The target is the bacterial large ribosomal subunit protein uL23.

Target sequence: MDVYYVIKEPLITEKVTQGKAEVNKYYFSVDPQATKDDVKKAVEKIFKVNVTGVRTITVHGKARVNPRSRRPIPAQKWKKAIVTLKKGNKIELFEGV

Starting nanobody, numbered sequentially along its chain: QVQLVESGGGLVQAGDSLTLSCAASGRTSSVNIMGWFRQHPGKEREFVASIILTSGVTYYADSVKGRFTISRDDVKNMVYLQMNSLKPEDTAVYYCAASTRFNGPDDERYYKYWGQGTQVTVSS

Structure prediction before any mutation:
Amino acid sequence: MDVYYVIKEPLITEKVTQGKAEVNKYYFSVDPQATKDDVKKAVEKIFKVNVTGVRTITVHGKARVNPRSRRPIPAQKWKKAIVTLKKGNKIELFEGV
Amino acid sequence: QVQLVESGGGLVQAGDSLTLSCAASGRTSSVNIMGWFRQHPGKEREFVASIILTSGVTYYADSVKGRFTISRDDVKNMVYLQMNSLKPEDTAVYYCAASTRFNGPDDERYYKYWGQGTQVTVSS
């Protein structure tokens, strides 16, 4: 998979930030077709870091009906990646205040 | 929510150098990629260069590799495009663009914010 299309956006919340502080973990939404190895390679290339672990979680959205058009809104499927970095490595992620 | 303002365009001779600047303001903390696109007269807009703001990793269109350099100034919320060895085919309107994503650094569809454009004209 093209390394530049694997990592979509960072997932930054209070709980995610706490996990990052404890174990140097970083959370991203990624391409649903990406493997753990795809994620590792992409993070290492894009952020210039060494990755020691990747976990992925497929998240299933709830199917709904658009109340205006009455068309079905299909369940959105997305993949979360939890990336652990080598000691001393970090990714500077910004969030608006 | 993010405003981008380009500057530095102008008329130059083939072989000259020119530096474009892009100033970002507003909710800039959500911006992860900044880049440059250009549009030749009568053609679709094309990718030129982009930079991942967190790591400084850069991407270039093949047509500009070795001649153009994208860089950033984190303190001043500025991105620059240094254009060397300019050719008449580099004549275009150059647009600064910003993305809140990390994927598709060369794909304009992923860029949410756009500047007004600055004209670069390279005469022979």
């Amino acid at each position: 998979m093209d390394v530049y299309y694997v990592i979509k956006e960072p997932l930054i919340t209070e709980k995610v930030t706490q996990g990052k502080a404890e174990v140097n973990k970083y959370y991203f939404s990624v391409d649903p077709q990406a493997t753990k190895d795809d994620v590792k390679k992409a993070v290492e290339k894009i952020f210039k870091v060494n990755v020691t672990g990747v976990r992925t979680i497929t998240v299933h959205g709830k199917a709904r009906v658009n109340p205006r058009s009455r068309r079905p809104i299909p369940a959105q499927k997305w993949k979360k990646a939890i990336v652990t970095l080598k000691k001393g490595n970090k990714i500077e992620l910004f969030e608006g205040v | 929510q993010v405003q981008l303002v380009e500057s530095g365009g102008g008329l130059v001779q083939a072989g000259d150098s020119l530096t474009l600047s892009c100033a970002a303001s507003g909710r800039t903390s959500s911006v992860n990629i900044m880049g440059w696109f250009r549009q030749h007269p009568g053609k679709e807009r094309e990718f030129v260069a982009s930079i991942i703001l967190t790591s400084g990793v850069t991407y270039y269109a093949d047509s500009v590799k070795g001649r153009f350099t994208i860089s950033r100034d984190d303190v001043k919320n500025m991105v620059y495009l240094q254009m060397n060895s300019l050719k008449p085919e580099d004549t275009a309107v150059y647009y600064c663009a910003a993305s809140t994503r990390f994927n598709g650094p060369d794909d304009e569809r992923y860029y949410k914010y756009w500047g007004q454009g600055t004209q670069v004209t390279v005469s022979s």

All structures and binding changes here are computed from modelled interfaces, not measured.

## Variant 1: T54I

T54I, in CDR2 of the starting template, is expected to hurt binding. The binder's Thr54 rests against the target's Glu92, whereas the mutant has no reliable placement on the target. Isoleucine keeps the branched shape but trades a hydroxyl for more hydrocarbon, which may be too bulky or too nonpolar here.

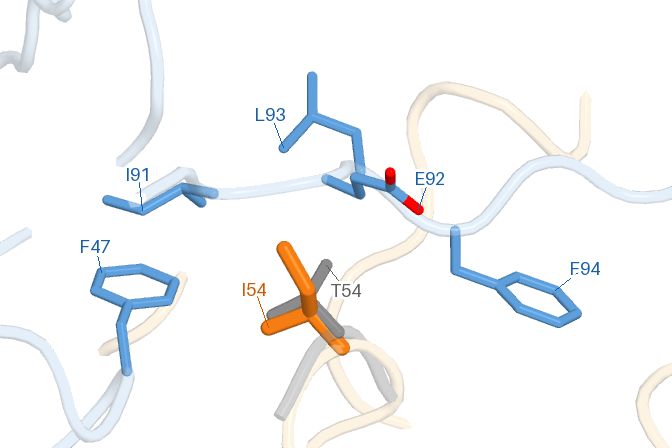
T54I near target Phe47 and Ile91 to Phe94, with the old side chain gray, the new one orange and target residues blue. Each close-up shows one of several predicted models, with close polar atoms joined by dashes; the text goes by what most predictions agree on, which may be fewer bonds.

## Variant 2: Y59D/P105S

With Y59D/P105S, predicted affinity falls. In the template, Tyr59 of CDR2 and Pro105 of CDR3 both lean on the target's Tyr4. Aspartate and serine offer little nonpolar surface to an aromatic ring, a plausible cause, but the new binding geometry is uncertain and either mutation could be responsible.

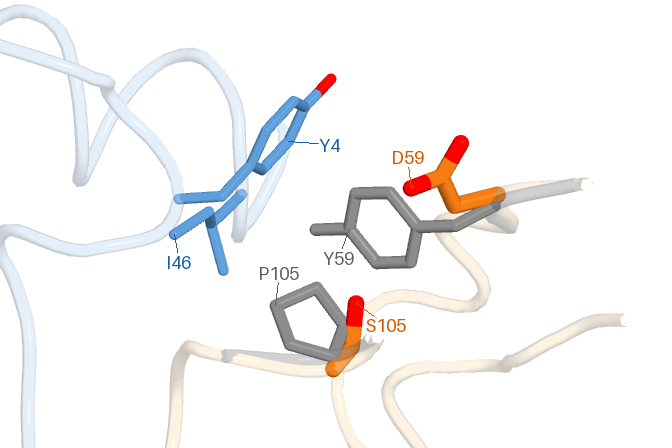
Y59D/P105S laid onto the template's pose, with target Tyr4 and Ile46.

## Variant 3: N103Y/D106M

The CDR3 pair N103Y/D106M is expected to hurt. The binder's Asn103 lies against target Tyr5 and Lys8 and shares a backbone hydrogen bond with Ile7, while its Asp106 hydrogen-bonds to Tyr5. The variant's contacts cannot be trusted. Methionine is a poor hydrogen-bond partner and tyrosine may crowd the loop, though the two effects cannot be separated.

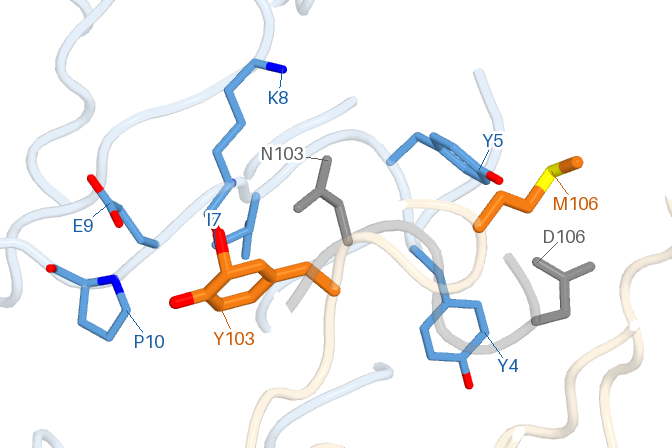
N103Y/D106M beside target Tyr4, Tyr5 and Ile7 to Pro10.

## Variant 4: T100P/R101S

Predicted affinity drops for T100P/R101S. In CDR3, Thr100 has no consistent contact with the target, and Arg101 sits near the target's similarly charged Lys8. Removing that repulsion might seem useful, yet no dependable complex emerges. Proline may distort the loop, or arginine may contribute something these contacts do not reveal.

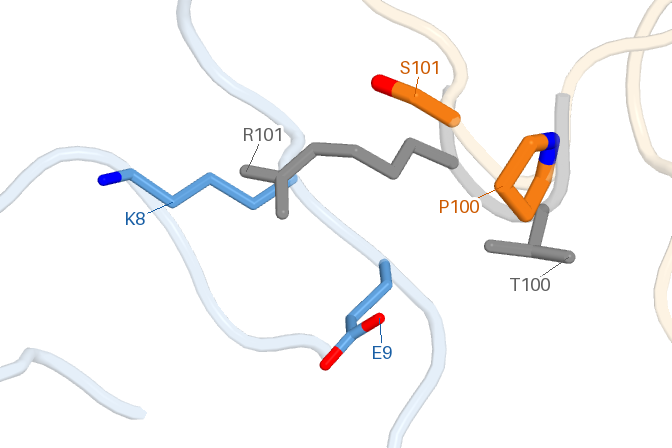
T100P/R101S with target Lys8 and Glu9.

## Variant 5: T54N/F102R

T54N/F102R lowers predicted affinity. The binder's Phe102, in CDR3, nestles among target Ile7, Lys8, Pro10 and Phe47, and its backbone hydrogen-bonds to that of Lys8. Arginine would bring a positive charge into this largely nonpolar site, next to a lysine. That is a likely cost, but the binder's Thr54, which touches target Glu92, changes too, and the resulting arrangement is unresolved.

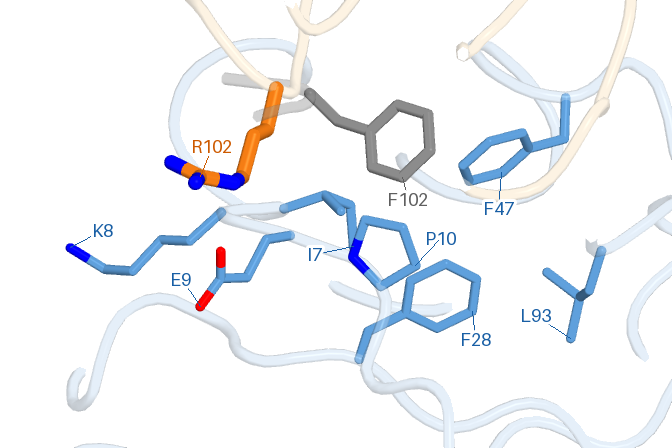
F102R among target Ile7 to Pro10, Phe28, Phe47 and Leu93.

## Variant 6: F102L

On its own, F102L is also expected to hurt. Leucine preserves the hydrophobic character of the binder's Phe102, yet the variant finds no convincing position on the target. Hydrophobicity alone seems insufficient: the site between target Ile7, Pro10 and Phe47 probably needs the reach and flat face of an aromatic ring.

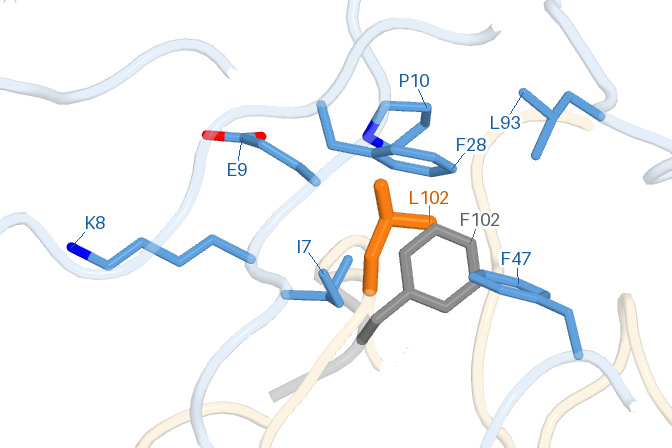
F102L superposed on the template's pose, with target Ile7 to Pro10, Phe28, Phe47 and Leu93.

## Variant 7: V57S

Predicted affinity falls with V57S. The binder's Val57, in CDR2, lies against the target's Lys48, whose side chain is hydrocarbon for most of its length. The smaller, polar serine would presumably cover that surface less well, although the variant's placement is too uncertain to show it.

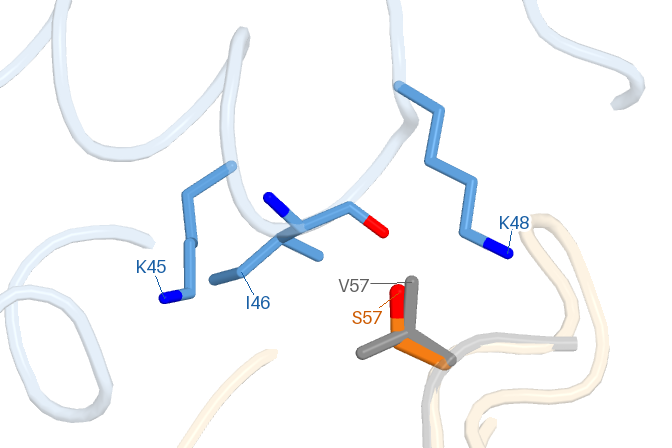
V57S laid onto the template's pose, beside target Lys45, Ile46 and Lys48.

## Variant 8: Y59S/P105A

Y59S/P105A is expected to hurt binding. The binder's Tyr59 and Pro105 again lose the rings that meet target Tyr4, and again the complex is poorly defined. No charge is introduced this time, so lost packing or lost proline rigidity is a simpler explanation for both double mutants. Neither position has been tested alone.

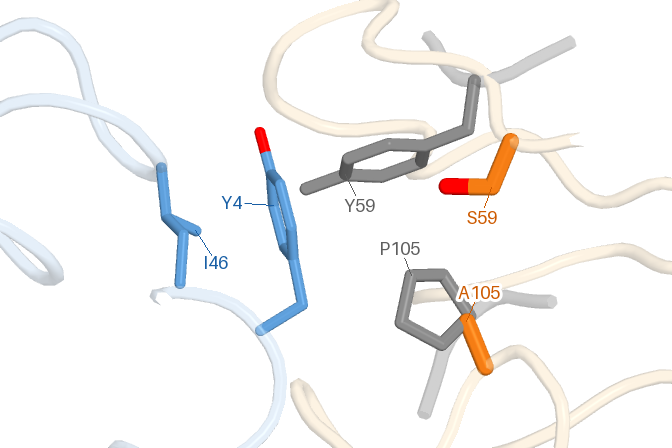
Y59S/P105A near target Tyr4 and Ile46.

## Variant 9: D106E

For D106E, predicted affinity declines. The binder's Asp106 hydrogen-bonds to target Tyr5, and glutamate carries the same carboxylate one carbon farther out. With no trustworthy model of this complex, the reason is an inference: the bond may depend on the short reach of aspartate, so keeping the charge is not enough.

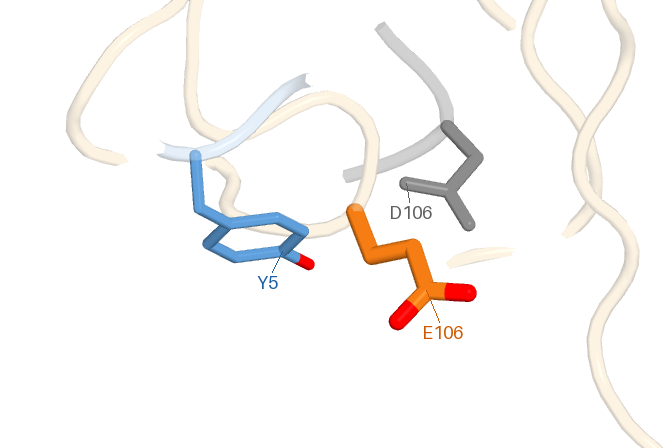
D106E next to target Tyr5.

## Variant 10: G56L

G56L leaves predicted affinity essentially unchanged. The binder's Gly56, in CDR2, only grazes target Lys48, and leucine makes no lasting contact. The position seems to have room for a side chain but nothing for it to grip. The mutation is not kept.

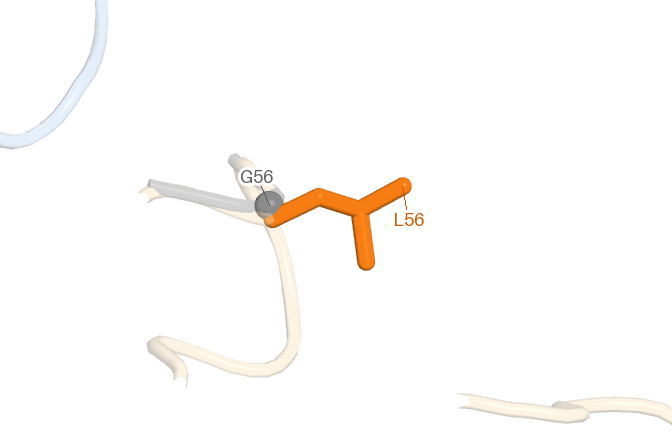
G56L, with no target residue near enough to be drawn.

## Variant 11: G104W

G104W is expected to hurt. The binder's Gly104, in CDR3, makes a backbone-to-backbone hydrogen bond with target Tyr4, and the tryptophan variant cannot be placed with confidence. Glycine allows close approach and unusual backbone angles, either of which a large side chain could prevent.

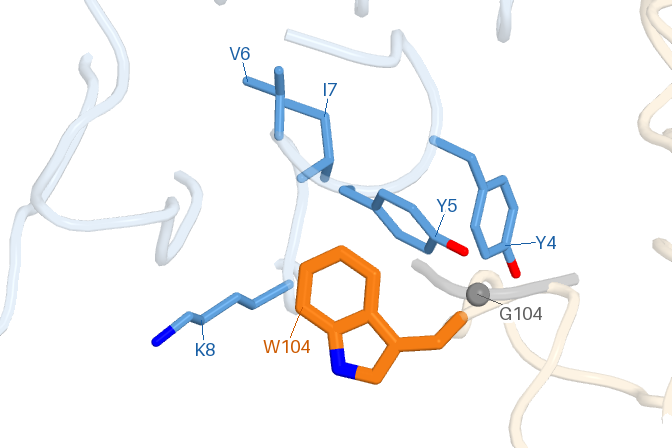
G104W alongside target Tyr4 to Lys8.

## Variant 12: V57T

V57T brings a fall in predicted affinity. Threonine has nearly the shape of the binder's Val57, with a hydroxyl in place of a methyl group, yet the modelled binding mode becomes unreliable. Together with the serine result, this suggests that the contact with target Lys48 favors a nonpolar side chain.

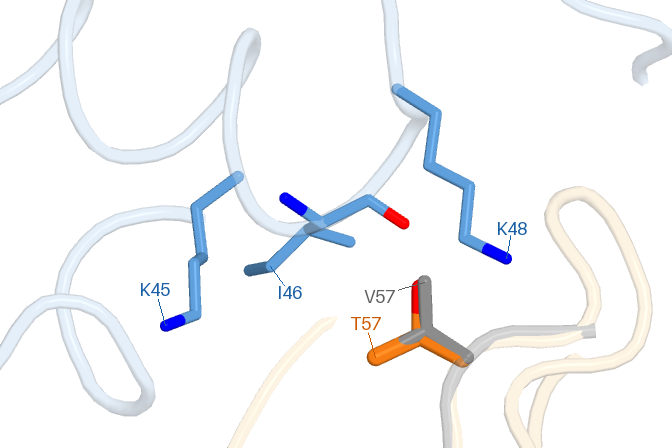
V57T overlaid on the template's pose, with target Lys45, Ile46 and Lys48.

## Variant 13: N32Y/S55G

With N32Y/S55G, predicted affinity rises sharply. In CDR1, Asn32 only brushes the target's Pro10, whereas Tyr32 packs against it, a common pairing of aromatic and proline rings. In CDR2, Ser55 hydrogen-bonds to the backbone of target Ile46 and touches Phe47. Gly55 gives up those contacts and makes a backbone hydrogen bond to target Lys48, while the binder's Thr54 now rests on Phe47.

Glycine may let CDR2 settle more closely around this end of the target helix, but the gain cannot be assigned to either mutation alone. Both are kept, and this variant becomes the template.

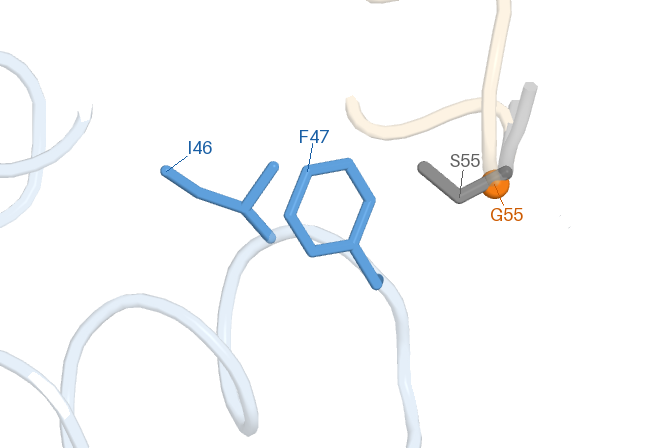
S55G beside target Ile46 and Phe47.

## Variant 14: V57L/P105K

Adding V57L/P105K to the new template is expected to hurt. The binder's Val57 now touches target Tyr4 and Ile46, and leucine retains only Tyr4. Lys105 stays against Tyr4, as proline does, and adds a salt bridge to target Asp2. However, the hydrogen bonds from binder Gly104 to target Tyr4 and from binder Asp106 to target Tyr5 disappear.

Proline may hold its neighbors in position for those bonds, though leucine could share the blame. The new salt bridge does not make up for the losses, and neither mutation is kept.

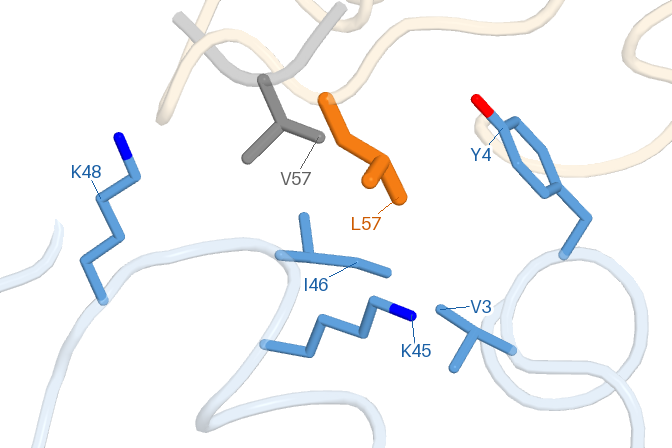
V57L near target Val3, Tyr4, Lys45, Ile46 and Lys48.

## Variant 15: T54I

When T54I is made in the N32Y/S55G template, predicted affinity falls steeply. The binder's Thr54 now lies against target Phe47, apparently an inviting neighbor for isoleucine, yet the mutant has no credible placement. The contacts do not explain this. Since isoleucine fares poorly in both templates, the small size or the hydroxyl of threonine may matter to the loop.

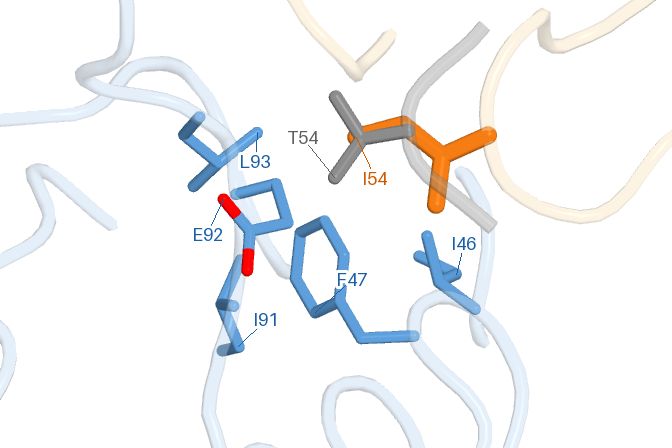
T54I with target Ile46, Phe47 and Ile91 to Leu93.

## Variant 16: I52Y

I52Y, in CDR2 of the same template, is expected to help greatly. The binder's Tyr52 touches target Tyr4 and Ile46 just as Ile52 does, but its broad ring probably fills the space between them better. Elsewhere, binder Phe102 gains contact with target Glu9 and Phe28, while binder Val57 loses touch with Tyr4. This single mutation may therefore also seat CDR3 more snugly. It is kept.

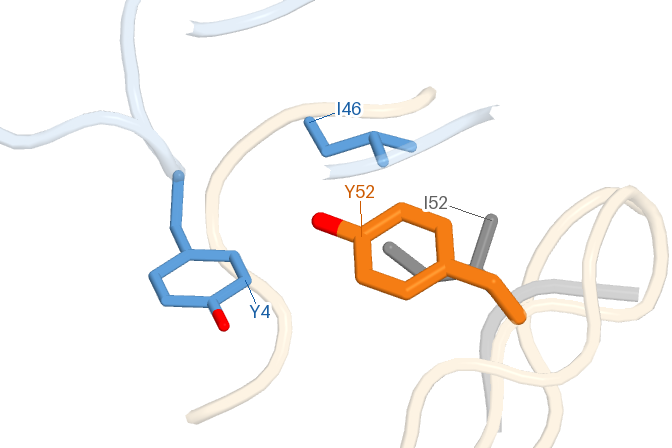
I52Y with target Tyr4 and Ile46.

## The resulting design

The best design is N32Y/I52Y/S55G, with a confidently modelled interface and far higher predicted affinity than the starting nanobody.

Final sequence: QVQLVESGGGLVQAGDSLTLSCAASGRTSSVYIMGWFRQHPGKEREFVASIYLTGGVTYYADSVKGRFTISRDDVKNMVYLQMNSLKPEDTAVYYCAASTRFNGPDDERYYKYWGQGTQVTVSS

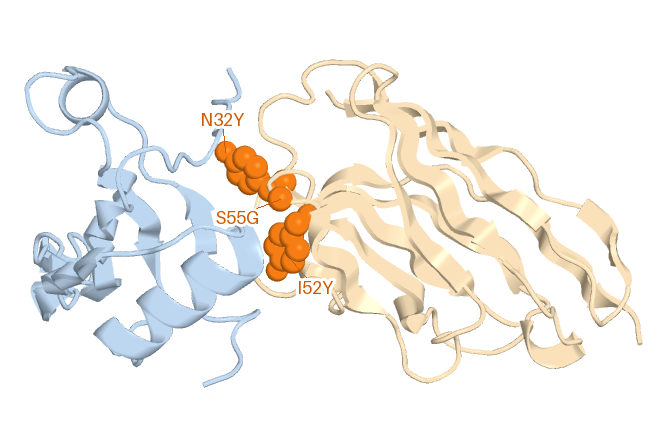
The whole final complex, with the target pale blue, the binder pale orange and the side chains that differ from the start as orange spheres.

## What the target favors

The predictions favor a CDR3 that follows the target from Tyr4 to Pro10, with binder Phe102, Asn103 and Gly104 hydrogen-bonding backbone to backbone with target Lys8, Ile7 and Tyr4. Position 102 prefers its aromatic ring, set among target Ile7, Pro10, Phe28 and Phe47. The loop does best with glycine at 104, proline at 105 and a short aspartate at 106 to meet target Tyr5. The binder's Arg101, although close to target Lys8, forms a salt bridge with Glu9 in the final model.

Around this loop, the models favor aromatic side chains on the target's nonpolar surfaces: binder Tyr52 on Tyr4 and Ile46, Tyr59 on Tyr4, and Tyr32 on Pro10. The rest of CDR2 suits compact residues, with threonine at 54 against target Phe47, glycine at 55 bonding to Lys48, and valine at 57 against Ile46 and Lys48. The evidence for binder positions 32, 55, 59, 101, 103 and 105 comes only from paired mutations.

The predictions argue against isoleucine at 54, polar replacements at 57, leucine at 102, bulk at 104 and a longer acid at 106. Added bulk at 56 brings no expected benefit, and a new salt bridge appears to be a poor trade if the CDR3 hydrogen bonds are lost with it.